Scientist: The target is an HPt domain-containing protein from an unclassified Mortierella. Its sequence: MDDEDEFSKNLVHNYFEQAQSAFDDMDAAMSSSDLAALSRLGHFLKGSSAQLGVLKVKASCEKLQYYGQGKDAQGQHSHISNEEAEKQIRILLVQMRREYDEAESYLRDFYREESPLSQE

The starting nanobody, numbered sequentially along the chain: QVQLQESGGGLVQAGGSLRLSCAASERIPRIKNIGWFRQAPGREREFLAQINRKDGKTYYAESVKDRTTISRDNAKNTVYLEMNNLNADDTGIYFCAASYTDWTTEPELYAYWGQGTQVTVSS

Colleague: All structures and binding outcomes here are computed, not measured.

Scientist: The first trial puts histidine in place of Tyr112 in the nanobody's CDR3, where the tyrosine rests against the target's Arg98. What happens?

Colleague: It ranks worse than the start, and no reliable binding pose emerges. The smaller, more polar ring may cover that arginine less well.

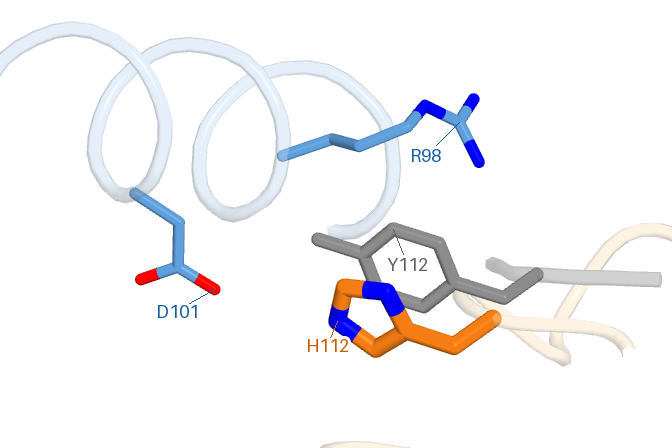
Histidine replacing binder Tyr112 near target Arg98 and Asp101, with the old side chain gray, the new one orange and target residues blue. These views use one predicted model apiece and draw its polar contacts as dashes; the discussion ignores those that don't recur across predictions.

Scientist: What about lysine in place of Arg27, a CDR1 residue with no lasting target contact?

Colleague: That is expected to reduce affinity, and the pose becomes uncertain. The charge is preserved, and the contacts offer no explanation.

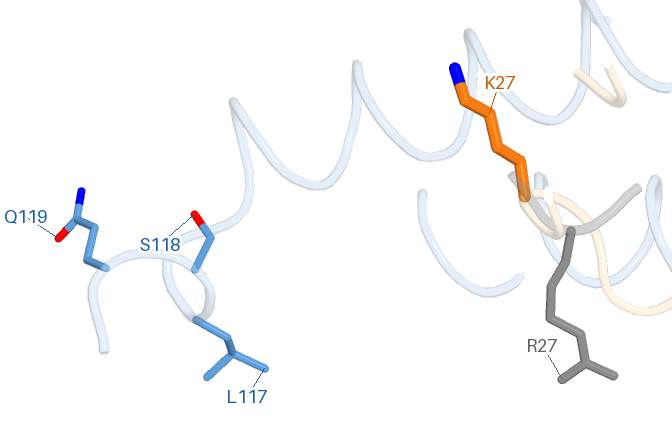
Lysine replacing binder Arg27, with target Leu117, Ser118 and Gln119.

Scientist: Next come asparagine in place of Arg53, isoleucine in place of Lys54 and valine in place of Tyr100. The first two, in CDR2, have no steady contacts. Tyr100, in CDR3, lies against the target's Arg97, Arg98 and Asp101 and hydrogen-bonds to that aspartate.

Colleague: The trio ranks worse, with no dependable pose. Valine lacks tyrosine's reach and hydroxyl, making it a suspect, but the mutations can't be separated.

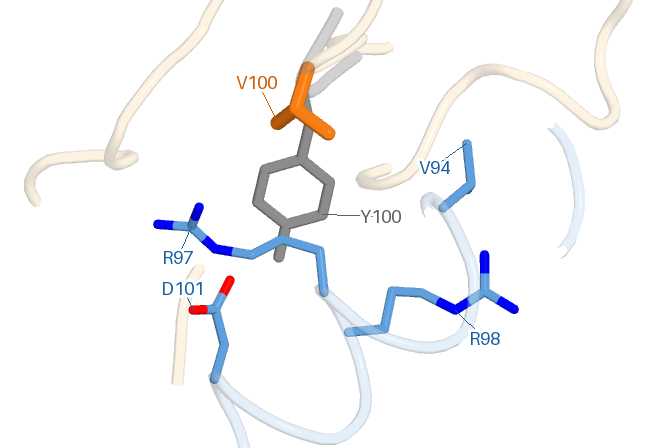
Valine replacing binder Tyr100, with target Val94, Arg97, Arg98 and Asp101.

Scientist: And threonine in place of Tyr112, the ring against the target's Arg98?

Colleague: It is predicted to diminish binding, and the model can't place the nanobody confidently. Like histidine, threonine probably offers the arginine too little surface.

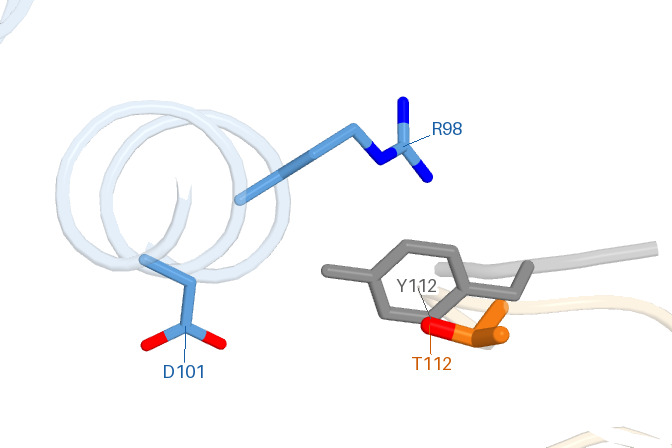
Threonine replacing binder Tyr112, with target Arg98 and Asp101.

Scientist: Suppose arginine goes in place of the binder's Tyr100, which touches the target's Arg97, Arg98 and Asp101.

Colleague: That ranks worse, again without a trustworthy pose. Arginine could pair with the aspartate, but it would bring positive charge beside two target arginines.

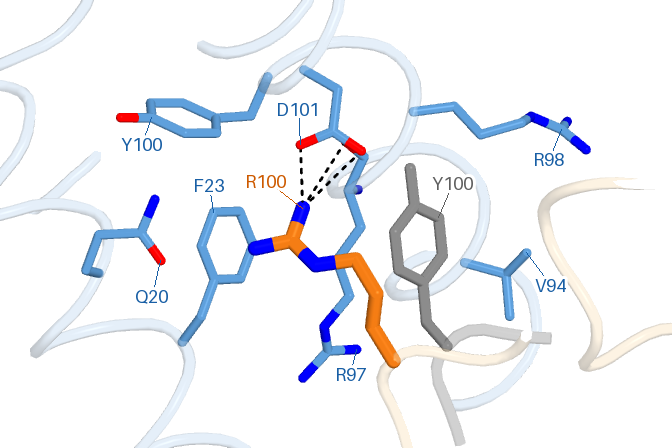
Arginine replacing binder Tyr100, with target residues including Arg97, Arg98 and Asp101.

Scientist: How about tryptophan in place of Tyr110, a CDR3 residue that only grazes the target's Val94?

Colleague: This is expected to enhance affinity, and it becomes the working design. Tryptophan also just brushes Val94, but the binder's Pro29 now meets the target's Asp101 and Leu117, and its Tyr100 hydrogen-bonds to the backbone of Arg97. The larger ring may help indirectly, by settling the loops.

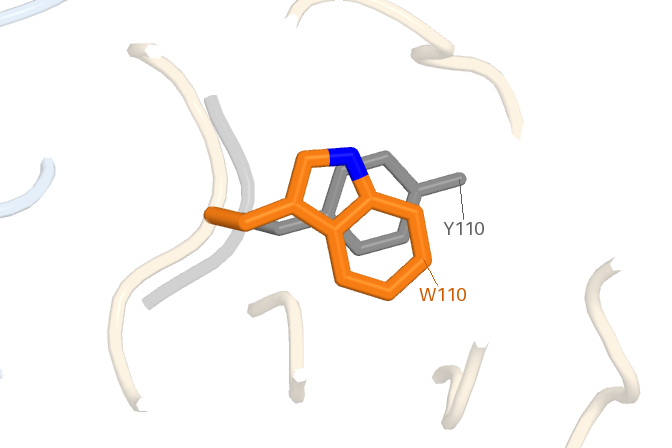
Tryptophan replacing binder Tyr110, with no target residue close enough to draw.

Scientist: Now CDR1 takes serine in place of Pro29 and glutamate in place of Lys32. The proline has those contacts with the target's Asp101 and Leu117, while the lysine has no regular partner.

Colleague: The pair ranks better and is carried forward. Neither new residue holds a target contact, and the binder's Tyr100 loses a hydrogen bond to the backbone of Arg98, so contacts don't explain the gain. Less positive charge might suit this arginine-rich surface, though neither mutation is isolated.

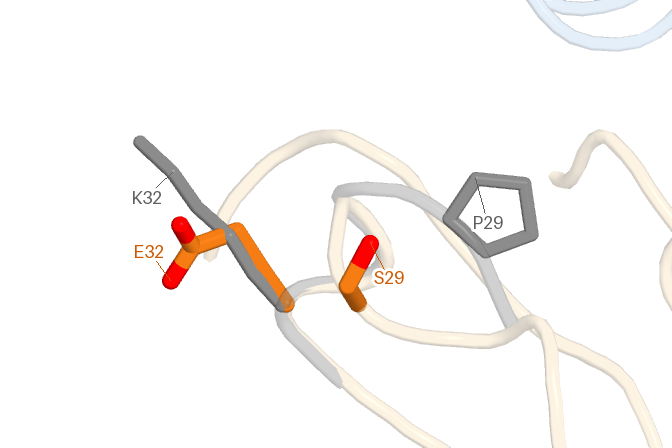
Serine and glutamate replacing binder Pro29 and Lys32, with the old binder laid onto the new pose and no target residue near enough to draw.

Scientist: What does tyrosine do in place of Leu109? That CDR3 leucine nestles against the target's Arg90, Ile91 and Val94.

Colleague: It ranks worse than the working design. Tyrosine keeps Arg90 and Ile91 but loses Val94, suggesting that branched leucine fits this greasy patch better in the current pose.

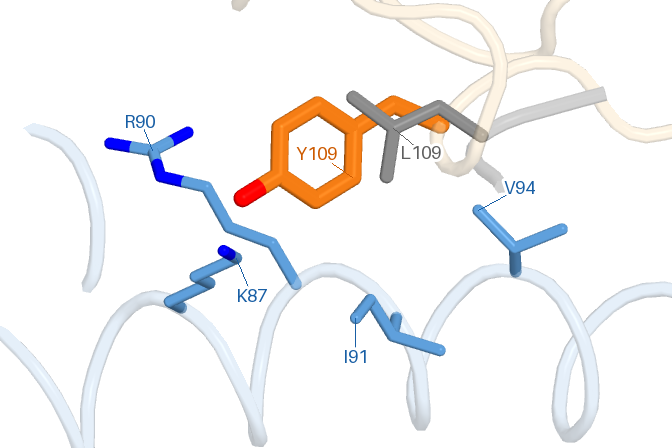
Tyrosine replacing binder Leu109, with target Lys87, Arg90, Ile91 and Val94.

Scientist: And asparagine in place of the binder's Tyr100, which lies along the target's Arg97, Arg98 and Asp101, hydrogen-bonding to the aspartate and the Arg97 backbone?

Colleague: That is predicted to diminish binding sharply, leaving no convincing pose. Asparagine can form hydrogen bonds, but is probably too short to span those residues.

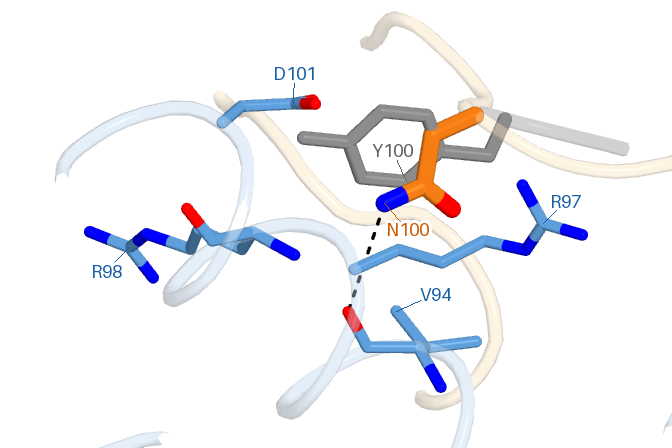
Asparagine replacing binder Tyr100, with target Val94, Arg97, Arg98 and Asp101.

Scientist: Another trial combines alanine in place of Asn33 in CDR1 with lysine in place of Thr101 and tyrosine in place of Leu109 in CDR3. Only the leucine has steady contacts, with the target's Arg90, Ile91 and Val94.

Colleague: Together they rank far worse. Lys101 forms a salt bridge with the target's Asp27, but Tyr109 retains only Arg90, and Ala33 has no stable partner. Lost packing or altered loop support could be responsible, but no single mutation can be blamed.

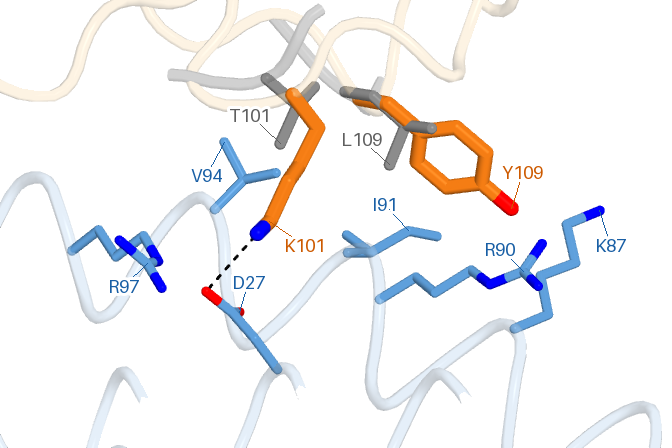
Tyrosine and lysine replacing binder Leu109 and Thr101, with target residues including Asp27, Arg90, Ile91 and Val94.

Scientist: What about leucine in place of Arg30? This CDR1 arginine makes salt bridges with the target's Asp101 and Glu104.

Colleague: It is expected to reduce affinity greatly, and the pose is no longer reliable. Leucine can't pair with either acid, so a key anchor is probably gone.

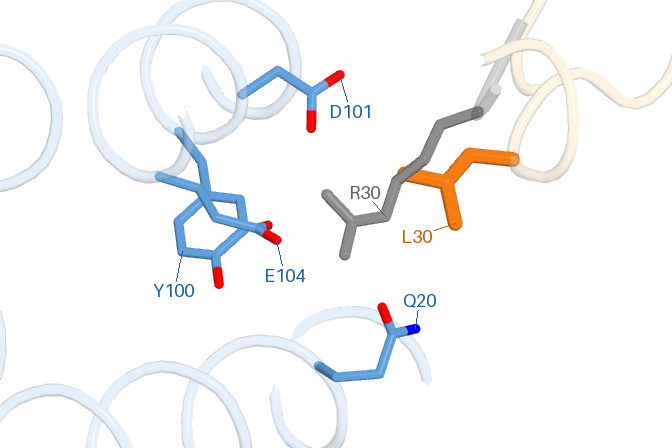
Leucine replacing binder Arg30, with target Gln20, Tyr100, Asp101 and Glu104.

Scientist: Then take serine in place of Asn52 in CDR2, with glycine in place of Thr104 and tyrosine in place of Leu109 in CDR3. Again only the leucine has steady partners, the target's Arg90, Ile91 and Val94.

Colleague: This set is predicted to boost binding and becomes the working design. The pose shifts, with Tyr109 against Arg90 and Ile91 and the binder's Trp103 now against Met30 and Arg90. The binder's Arg30 also nears the target's like-charged Arg108. Ser52 and Gly104 make no steady contacts, though glycine may free the loop to present Trp103. Since Tyr109 alone ranks worse, the credit goes to the combination.

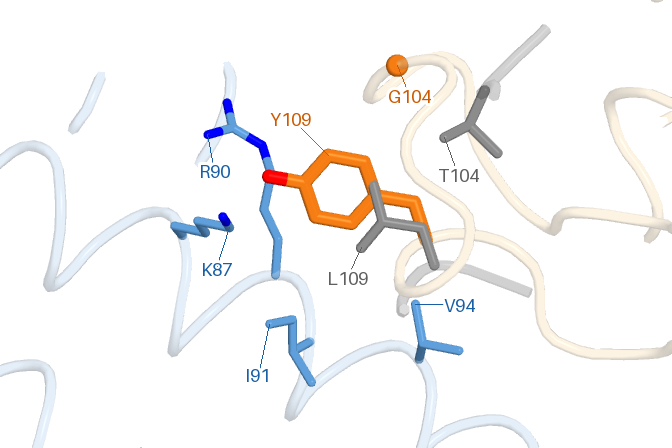
Tyrosine and glycine replacing binder Leu109 and Thr104, with target Lys87, Arg90, Ile91 and Val94.

Scientist: How does glutamine fare in place of Ala111, a CDR3 residue against the target's Arg98?

Colleague: It ranks worse. Glutamine touches both Val94 and Arg98, but the binder's Tyr112 leaves Arg98 and hydrogen-bonds to Asp101. The longer side chain may displace useful aromatic packing.

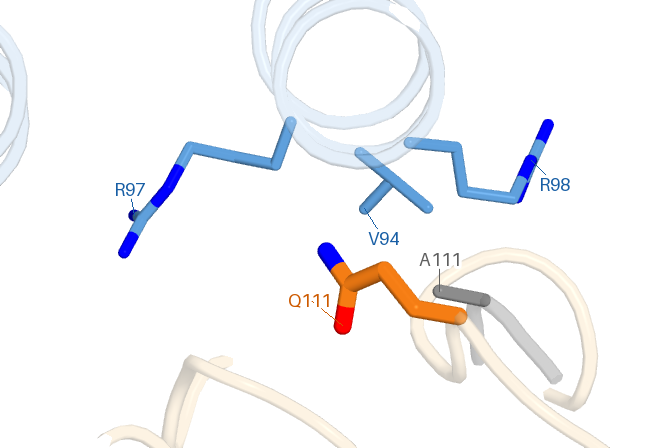
Glutamine replacing binder Ala111, with target Val94, Arg97 and Arg98.

Scientist: In this working design, what about arginine in place of the binder's Tyr100, which still touches the target's Arg97 and Arg98 and hydrogen-bonds to Asp101?

Colleague: Here it ranks far worse. Arginine forms a salt bridge with Asp101 but presses against the positive Arg97 and loses Arg98. The binder's Tyr112 also swaps Arg98 for a hydrogen bond to Asp101. Repulsion and lost packing apparently outweigh the new bonds, even though the binder's Arg30 is no longer near the target's Arg108.

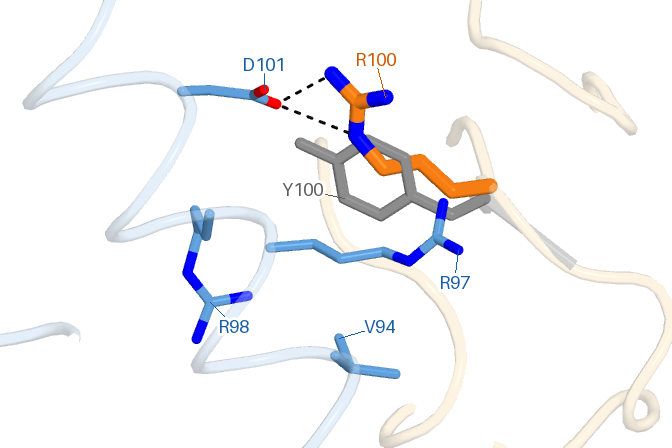
Arginine replacing binder Tyr100, with target Val94, Arg97, Arg98 and Asp101.

Scientist: And phenylalanine in place of Trp103, the CDR3 ring on the target's Met30, Arg90 and Leu93?

Colleague: It ranks about the same, so tryptophan stays. Phenylalanine keeps all those partners, suggesting that either aromatic ring can cover this patch.

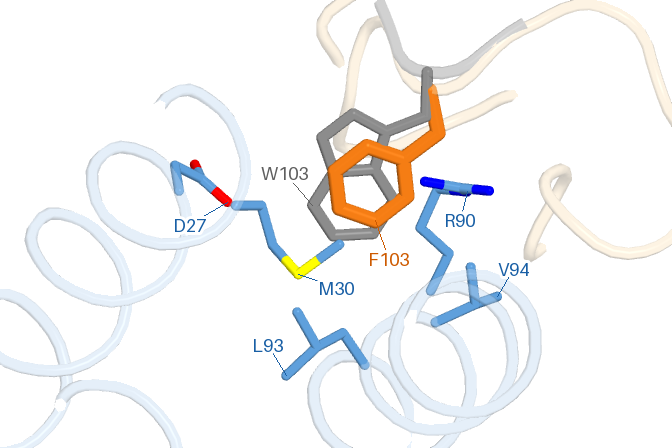
Phenylalanine replacing binder Trp103, with target residues including Met30, Arg90 and Leu93.

Scientist: Consider serine in place of Arg30, lysine in place of Tyr100 and glycine in place of Tyr112. The arginine pairs with the target's Asp101 and Glu104, Tyr100 meets Arg97, Arg98 and Asp101, and Tyr112 covers Arg98.

Colleague: These are expected to reduce affinity severely, with no credible pose. The salt bridges and both rings disappear together, and each position is also sensitive when changed alone.

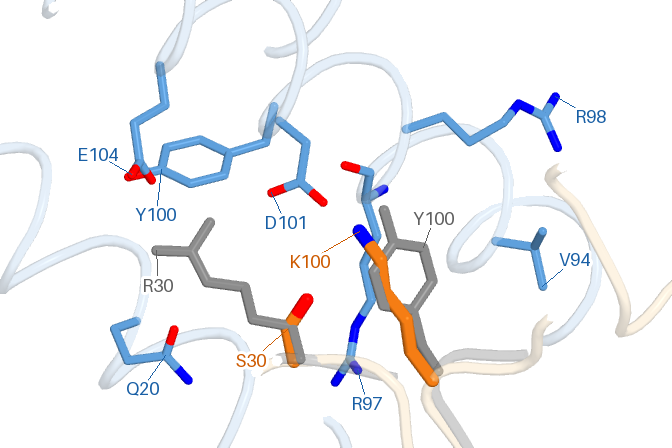
Lysine and serine replacing binder Tyr100 and Arg30, laid onto the earlier pose, with target residues including Arg97, Arg98, Asp101 and Glu104.

Scientist: What about lysine in place of Thr101 by itself? The CDR3 threonine only skims the target's Asp27.

Colleague: That is predicted to boost binding, and it is kept. Lysine lies against Asp27 and forms a salt bridge, while the binder's Trp103 trades Met30 for Val94. Its length and charge likely suit that acid, a benefit the earlier combination with Ala33 and Tyr109 may have masked.

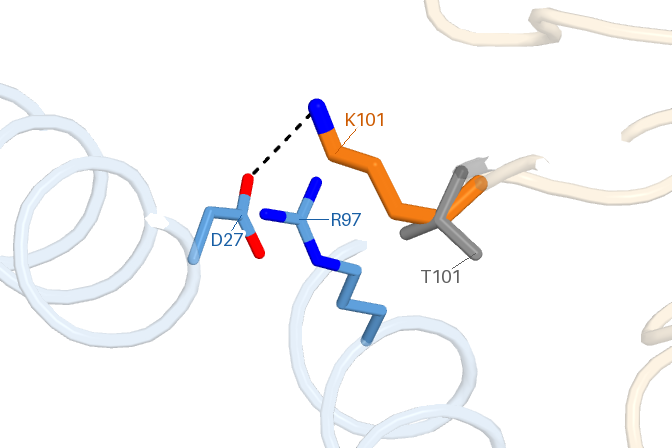
Lysine replacing binder Thr101, with target Asp27 and Arg97.

Scientist: Which design is best overall?

Colleague: This latest one, which ranks far better than the start and has a confidently predicted interface. It carries Ser29, Glu32, Ser52, Lys101, Gly104, Tyr109 and Trp110: QVQLQESGGGLVQAGGSLRLSCAASERISRIENIGWFRQAPGREREFLAQISRKDGKTYYAESVKDRTTISRDNAKNTVYLEMNNLNADDTGIYFCAASYKDWGTEPEYWAYWGQGTQVTVSS

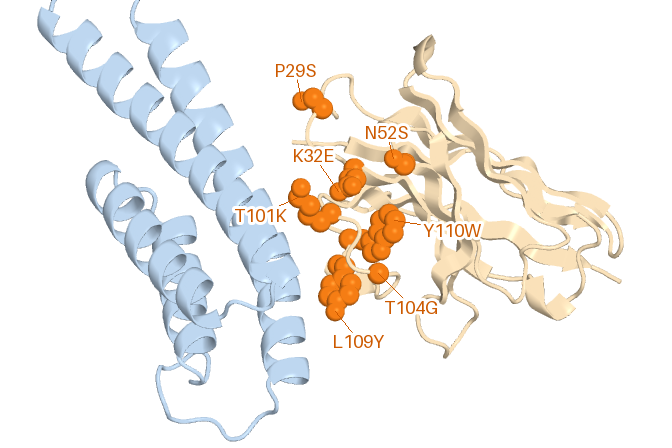
The whole final complex, with the target pale blue, the binder pale orange and side chains that differ from the start as orange spheres.

Scientist: So what does this target want from a binder?

Colleague: The predictions favor long, positive side chains facing the acids on its helices: binder Arg30 for target Asp101 and Glu104, and binder Lys101 for target Asp27. They favor tyrosines at binder positions 100 and 112, both against the target's Arg98, with the first also covering Arg97 and hydrogen-bonding to Asp101. A small alanine suits neighboring position 111.

An aromatic ring at binder position 103 covers the target's Arg90, Leu93 and Val94. Binder Glu108 rests on Ile91, and Tyr109 on Arg90 and Ile91, although that tyrosine is favored only in combination with Ser52 and Gly104. Tryptophan at 110 seems to help indirectly.

The predictions argue against removing the charge of binder Arg30, shrinking Tyr100 or Tyr112, enlarging Ala111, or putting positive charge at binder position 100, where a salt bridge comes with a repelling arginine next door.